# Side-chain replacements in a minibinder against a tail assembly chaperone

The target is a tail assembly chaperone protein, or possibly one domain of it, from an unclassified Schitoviridae phage. Its site comprises a helical face, an adjoining strand and a proline-rich C-terminal loop.

Target sequence: MTSIKAPVKRKHFRFWAGEVTMVIDGGNGELAPLTVKTNCMTVVGDKDKLLPNDIAKAQQTLQVTVYKTMGDEFSKVKDVIAVTILFSTYMGYLSDEELKITTQQQEVEAKEPPAAANDPYSK

Starting minibinder, 91 residues: GAIESDDGNAIPIEPRRIGKNEIRANVYIFGPNRFELKIVTVEFKEGEPIKFSVTLKSGEVLEFKAVVYPKEKTLYVRFEGKDYAFPLKEN

The two are predicted to dock like this:
Amino acid sequence: MTSIKAPVKRKHFRFWAGEVTMVIDGGNGELAPLTVKTNCMTVVGDKDKLLPNDIAKAQQTLQVTVYKTMGDEFSKVKDVIAVTILFSTYMGYLSDEELKITTQQQEVEAKEPPAAANDPYSK
Amino acid sequence: GAIESDDGNAIPIEPRRIGKNEIRANVYIFGPNRFELKIVTVEFKEGEPIKFSVTLKSGEVLEFKAVVYPKEKTLYVRFEGKDYAFPLKEN
């Protein structure tokens, strides 16, 4: 039973828009460029500081977003040659519920193996 | 979903069943401005642990522990002490 639960956890979220430029198999063995525009949000450590790691995480997340959006078509991608940040803005100090909008990503919940009465990865 | 490595890569895995006891897994490695795709073929028995690994361009080796449940159409993976699940596609 509880009379008080832990406070809602809030995080600093930042919005990013950018382009992912890829090389795809265009058919018959020829490679072709493809640039996809997309956006994402990431958690950052500070409202006012934008650290190199924050930019790196954004660039990674934009690629993952394109991967999810393309679905099976991503199997044609041979390389990612550029990830360009075009716009970014701080979104707020928000809970997941306050942010639960939409999402470029829906987290797939981790699940244990079905027969895991004990650690299924043990020797 | 995607594995989040301690080194900051995002690693989705797409396994496909290519035989009664065999999967082919596409392992995507996303860094900031880089991308690698590694393809691994591995034998399994339902519910029994297996290991597979990929070698990155840097020479770094990533090792995955996994269990395949074909009836659930799922590959369960443990990497760096965390657990993940990926849908298993049929041929």

All structures and binding outcomes here are computed rather than measured. Each variant is made from the incumbent, the best design so far, and compared with it. Replacements are always in the binder.

## The target's helices and adjoining strand

The first variant combines Glu4Tyr and Glu72Phe. Glu4 forms a salt bridge with target Lys57, and Glu72, in a loop, rests on target Pro114. With these replacements, predicted affinity stays about where it was. Tyr4 lies against target Lys57 and hydrogen-bonds to Thr61, perhaps compensating for the salt bridge, while Phe72 finds no lasting partner. Neither is kept.

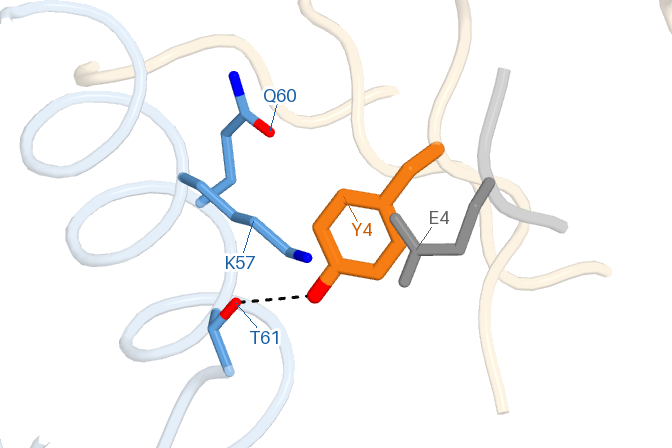
Glu4Tyr beside target Lys57, Gln60 and Thr61, with the old side chain gray, the new one orange and target residues blue. Here and below, any dashes link polar atoms that lie close in one sampled model; some don't hold up in repeat predictions, and the text doesn't count them.

Asn9Phe and Phe35Met alter two strands. Asn9 grazes target Gln60, while Phe35 lies against target Phe74, Lys78, Asp79 and Val80. The pair is predicted to improve binding and becomes the incumbent. Phe9 remains peripheral, Met35 keeps those partners except Lys78, and binder Asn33 loses its hydrogen bond to the target Val83 backbone. Flexible methionine may fit this patch better than a rigid ring, although its effect is not isolated.

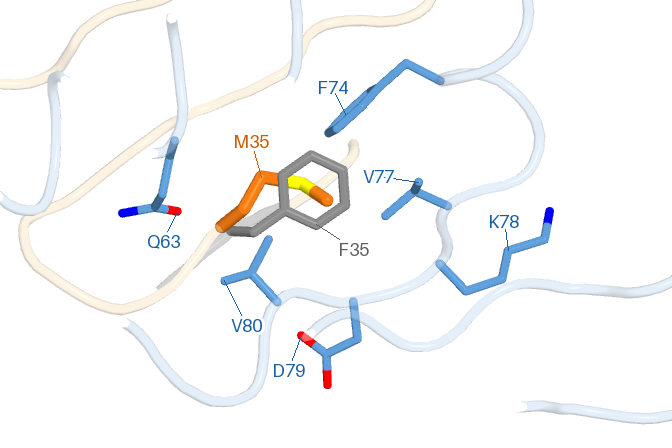
Phe35Met among target Gln63, Phe74, Val77, Lys78, Asp79 and Val80.

Phe30Tyr is paired with Arg34Asn. Phe30 nestles among target Gln63, Val64, Tyr67 and Phe74 and has a backbone hydrogen bond to Gln60; Arg34 skims target Gln63 and Val80. Introducing both sharply decreases predicted affinity, and no reliable complex is modelled. An added hydroxyl may be costly to bury in this largely nonpolar patch, but losing Arg34 could also matter.

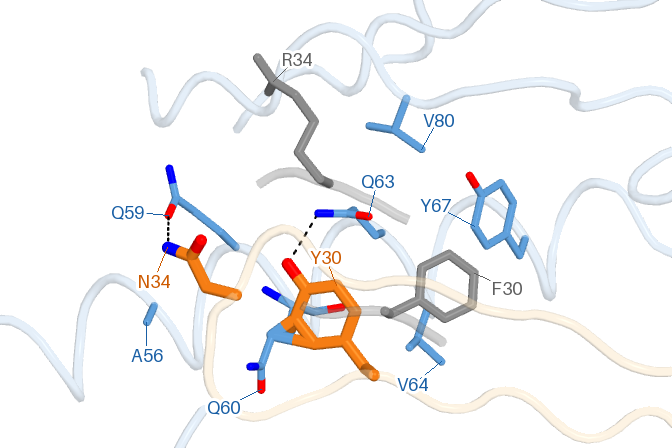
Phe30Tyr and Arg34Asn with target Ala56, Gln59, Gln60, Gln63, Val64, Tyr67 and Val80.

The reversion Met35Phe accompanies Val67Leu. Met35 touches target Phe74, Asp79 and Val80, and Val67 touches target Pro120. Compared with the incumbent, this variant is predicted to reduce affinity. Yet Phe35 additionally reaches target Val77 and Lys78, and Leu67 reaches target Pro113 and Tyr121. The broader contact does not explain the loss, which may reflect crowding.

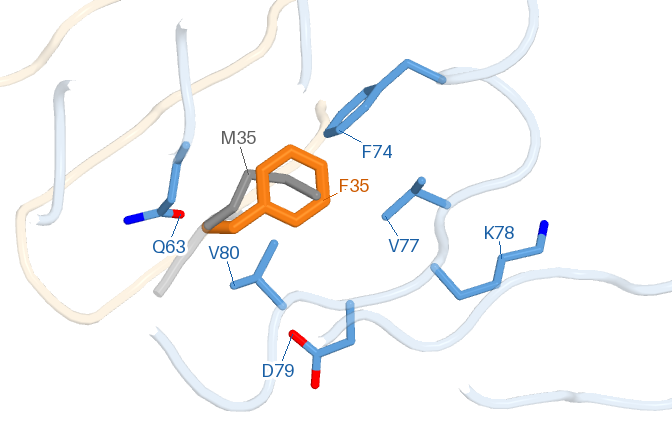
Met35Phe among target Gln63, Phe74, Val77, Lys78, Asp79 and Val80.

Phe9Asn and Gly31Pro replace a residue that brushes target Gln60 and one with a backbone hydrogen bond to target Gln63. With both, computed affinity holds roughly steady, and the incumbent stands. Pro31 retains the bond, Asn9 stays marginal, and nearby contacts rearrange. Unless the two effects cancel, Phe9 probably contributes little.

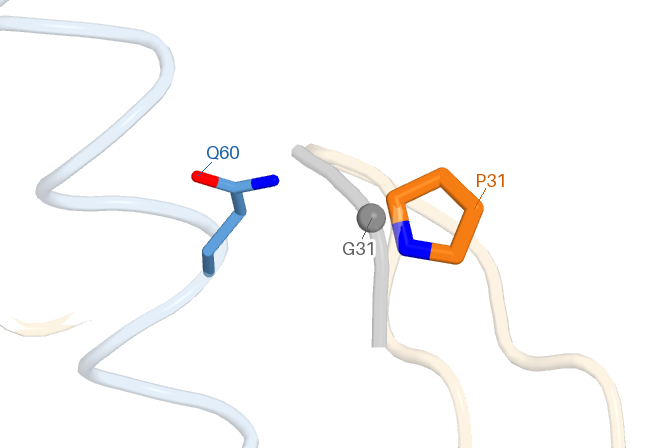
Gly31Pro beside target Gln60.

## The loops of target and binder

Pro49Asp and Tyr76Arg face the target's C-terminal loop, where Pro49 lightly touches Pro120, Ser122 and Lys123, and Tyr76 lies along Glu112, Pro113 and Pro114. The pair hardly moves predicted binding and is not retained. Neither new residue holds a contact, the binder shifts, and its Lys65 and Arg78 leave target Tyr121. This suggests that packing on the loop adds little.

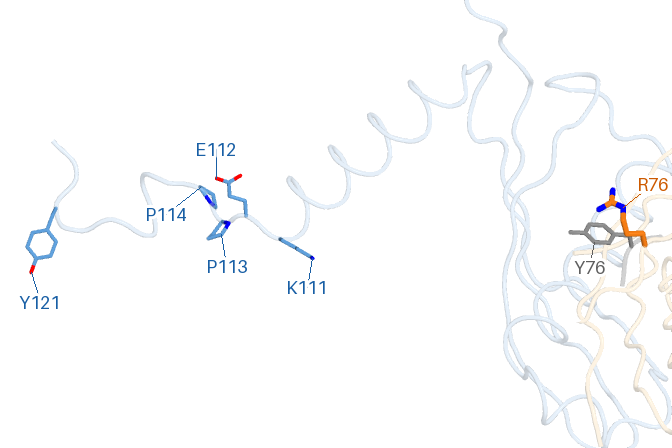
Tyr76Arg near target Lys111, Glu112, Pro113, Pro114 and Tyr121.

Pro32Asp, Asn33Tyr and Val67Tyr come together. In a binder loop, Pro32 meets target Ala56 and has a backbone hydrogen bond to Gln63, while Asn33 sits loosely by target Gln59, Gln63, Val80, Ala82 and Val83. Val67 touches target Pro120. Introducing all three greatly decreases predicted affinity and leaves the binder's placement uncertain. Added charge or bulk in the loop may be responsible, though Tyr67 of the binder cannot be excluded.

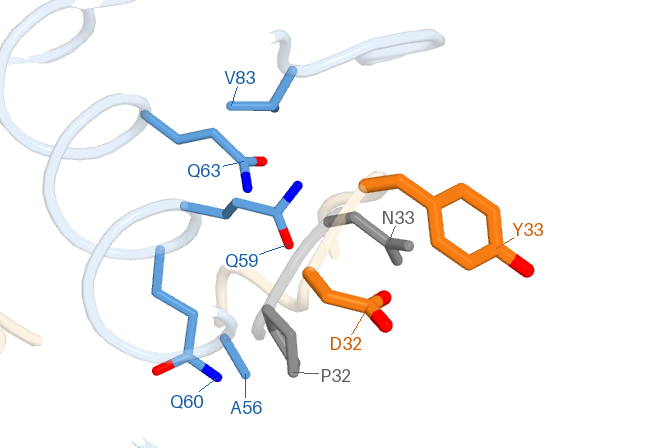
Pro32Asp and Asn33Tyr with target Ala56, Gln59, Gln60, Gln63 and Val83.

Another variant carries Glu4Met, Pro32Leu and Arg34Trp. Glu4 pairs with target Lys57, Pro32 engages target Ala56 and Gln63, and Arg34 grazes target Gln63 and Val80. Relative to the incumbent, it is predicted to reduce affinity severely. No dependable complex emerges to show why; the lost salt bridge and a distorted binder loop are both candidates.

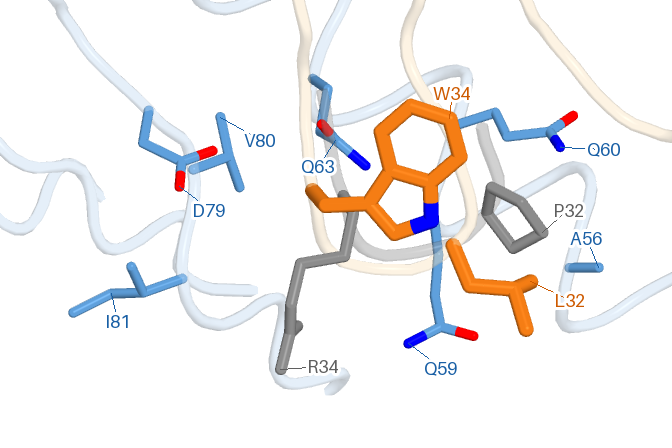
Pro32Leu and Arg34Trp with target Ala56, Gln59, Gln60, Gln63, Asp79, Val80 and Ile81.

Pro32Thr and Asn33Ile change only that loop, where Pro32 meets target Ala56 and Gln63 and Asn33 makes glancing contacts. With this pair, predicted affinity falls. Thr32 keeps proline's contacts and adds target Gln59, and Ile33 settles against target Gln59 and Val83, but binder Glu72 and Tyr76 part from target Pro114. Two β-branched residues may suit the loop's backbone poorly.

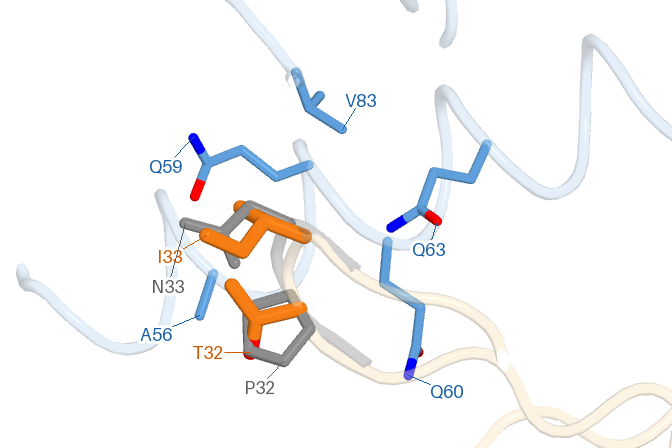
Pro32Thr and Asn33Ile with target Ala56, Gln59, Gln60, Gln63 and Val83.

Pro12Asp is combined with Met35Phe. Pro12, in another loop, rests on target Tyr67, and Met35 on target Phe74, Asp79 and Val80. Introducing them markedly decreases computed affinity. Asp12 still touches Tyr67 and hydrogen-bonds to it, and Phe35 trades target Asp79 for Val77, but the binder shifts and sheds contacts elsewhere. Exchanging a rigid nonpolar ring for a charge may compound a poorer fit at position 35.

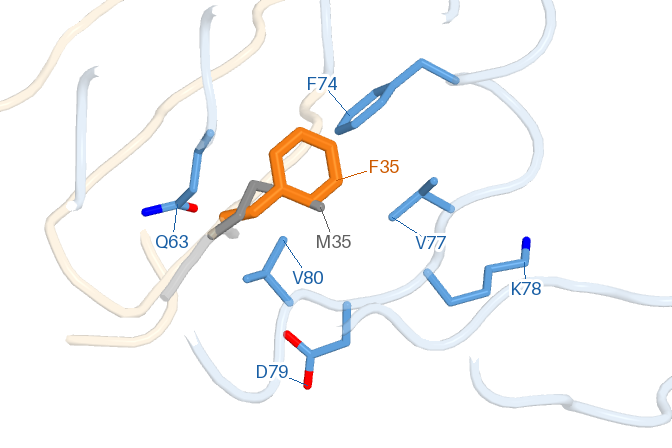
Met35Phe with target Gln63, Phe74, Val77, Lys78, Asp79 and Val80.

## The binder's strands across the helical face

Glu4Tyr, Gly31Phe and Leu37Arg span three strands. Glu4 pairs with target Lys57, Gly31 bonds through its backbone to target Gln63, and Leu37 just reaches target Val77. With these replacements, predicted affinity rises, and all three are carried forward. Tyr4 again engages target Lys57 and Thr61, Phe31 keeps the backbone bond, and binder Ala2 and Pro32 gain target Val64 and Gln59, respectively. This packing may outweigh two new like-charge approaches, binder Arg37 to target Lys78 and binder Glu14 to target Asp72. No single replacement can be credited.

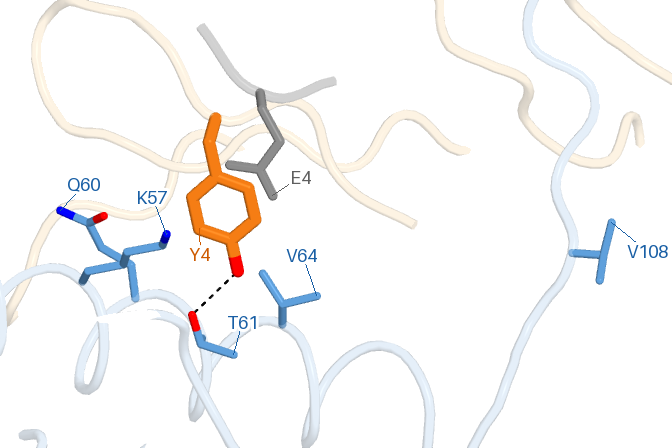
Glu4Tyr with target Lys57, Gln60, Thr61, Val64 and Val108.

Phe30Lys comes with Asn33Leu. Phe30 sits among target Gln63, Val64, Tyr67 and Phe74, and Asn33 now hydrogen-bonds to target Gln59. The pair is predicted to impair binding greatly, with no trustworthy placement. Lysine probably suits the nonpolar patch badly, and leucine's side chain cannot hydrogen-bond.

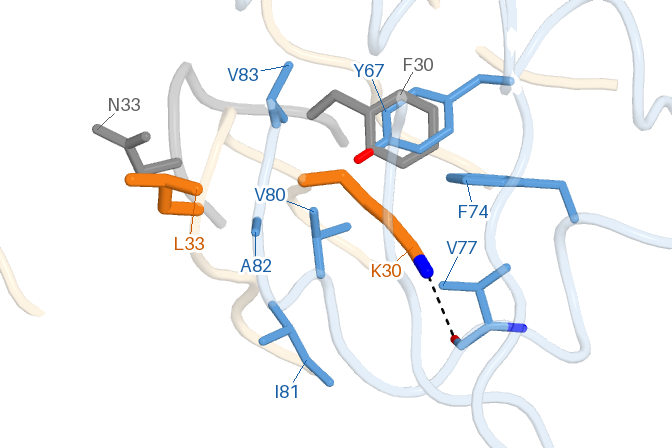
Phe30Lys and Asn33Leu with target Tyr67, Phe74, Val77, Val80, Ile81, Ala82 and Val83.

Phe9Tyr is joined by Pro32Tyr. Phe9 brushes target Gln60, and Pro32 contacts target Ala56, Gln59 and Gln63. The variant is predicted to roughly preserve the affinity of the incumbent, which stays. Both tyrosines reproduce the old contacts, so neither losing proline nor adding bulk at position 32 appears necessarily harmful.

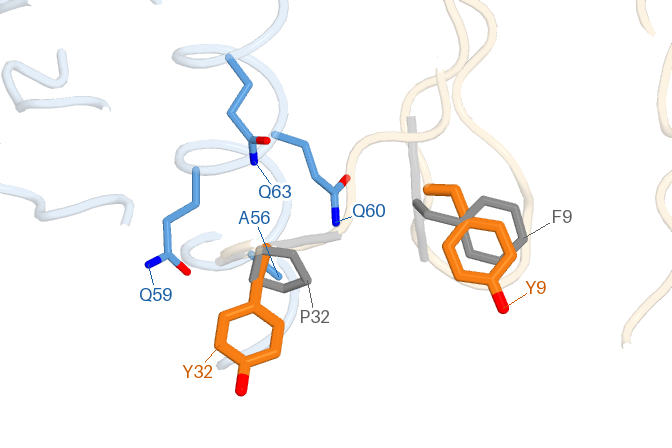
Pro32Tyr and Phe9Tyr near target Ala56, Gln59, Gln60 and Gln63.

Phe30Ile, Met35Ile and Glu72Met are made together. Phe30 occupies its patch on the helices, Met35 covers target Phe74, Val77, Asp79 and Val80, and Glu72 touches target Pro114. With all three, predicted affinity falls steeply, and the complex cannot be modelled with confidence. Hydrophobicity alone seems insufficient: branched isoleucine may match neither the flat ring nor methionine's reach.

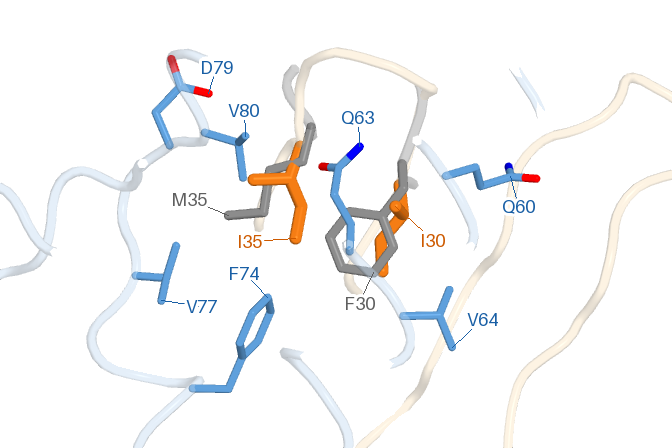
Met35Ile and Phe30Ile with target Gln60, Gln63, Val64, Phe74, Val77, Asp79 and Val80.

Phe9Asn, Phe31Gly and Met35Phe restore starting residues. Phe9 skims target Gln60, Phe31 bonds to target Gln63, and Met35 covers the patch around target Phe74 and Val80. The set is expected to impair binding. Positions 9 and 31 keep their contacts, Phe35 exchanges target Val77 for Lys78, and binder Pro49 leaves target Tyr121 and Ser122. Binder Arg37 gains hydrogen bonds to the target backbone, apparently without compensating. The result again fits a preference for Met35, though Phe31 may contribute.

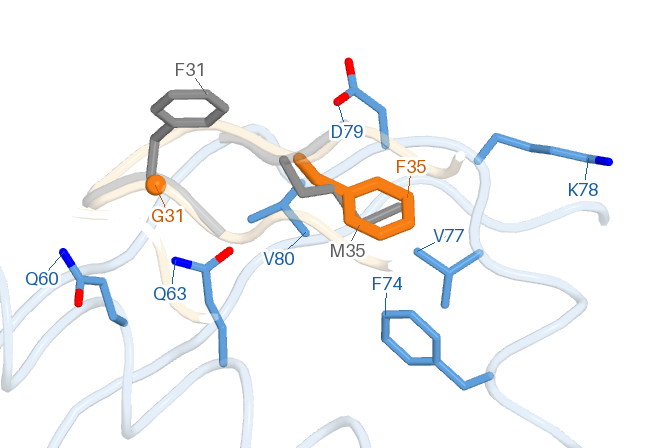
Met35Phe and Phe31Gly with target Gln60, Gln63, Phe74, Val77, Lys78, Asp79 and Val80.

Ser5Ala and Glu14Ala trim two strand residues. Ser5 has no regular partner on the target, while Glu14 lies near target Asp72. Introducing the alanines increases predicted affinity, and both are kept. Ala5 makes no stable contact, and Ala14 only grazes target Tyr67. Relief of repulsion between the carboxylates is the likely reason, although Ser5Ala is not tested separately.

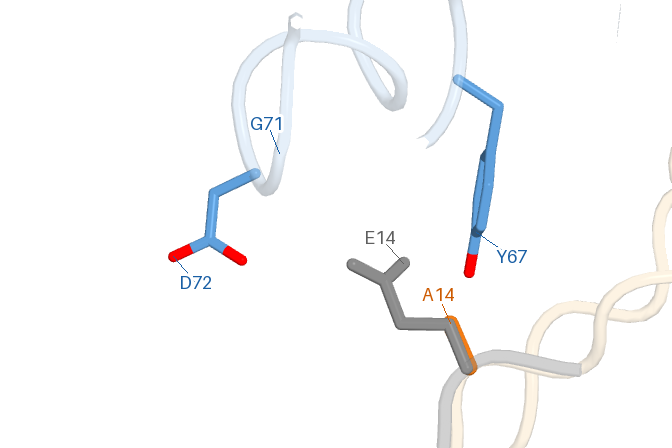
Glu14Ala near target Tyr67, Gly71 and Asp72.

## The whole interface

The best design carries Glu4Tyr, Ser5Ala, Asn9Phe, Glu14Ala, Gly31Phe, Phe35Met and Leu37Arg. It is predicted to bind far better than the starting minibinder, with a confidently modelled interface.

Final sequence: GAIYADDGFAIPIAPRRIGKNEIRANVYIFFPNRMERKIVTVEFKEGEPIKFSVTLKSGEVLEFKAVVYPKEKTLYVRFEGKDYAFPLKEN

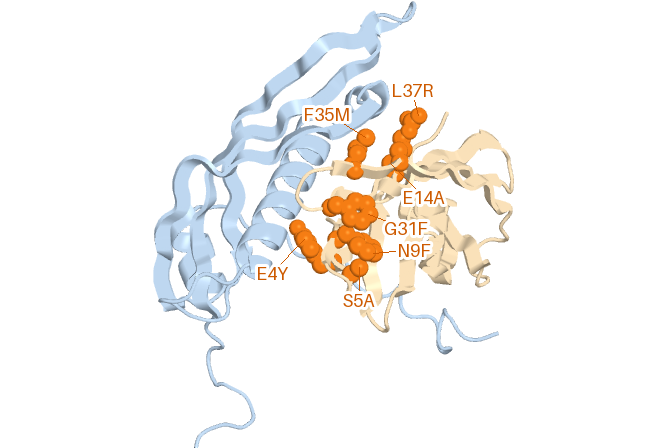
The final complex, with the target pale blue, the binder pale orange and side chains that differ from the start as orange spheres.

The predictions favor a closely fitted nonpolar core, with binder Pro12, Tyr28, Phe30 and Met35 covering target Val64, Tyr67, Phe74, Val77 and Val80. Position 30 appears to need an unsubstituted aromatic ring, and position 35 a flexible, unbranched chain. Every variant that replaces Phe30 or Met35 loses predicted affinity, though always alongside other changes.

Around this core, the favored design places Tyr4 against target Lys57 and Thr61, keeps backbone hydrogen bonds from positions 31 and 32 to target Gln63, and retains Asn33 and Arg34. Target Asp72 forms salt bridges with binder Arg16 and Lys89, and a small neutral residue seems to suit nearby position 14. Binder position 9 and the contacts with the target's C-terminal loop appear more forgiving.

The predictions argue against polar or charged groups in the core, β-branched residues at binder positions 30 and 35, large hydrophobic residues at 33 and 34, and an acidic side chain beside target Asp72. Additional contacts alone do not reliably raise predicted affinity.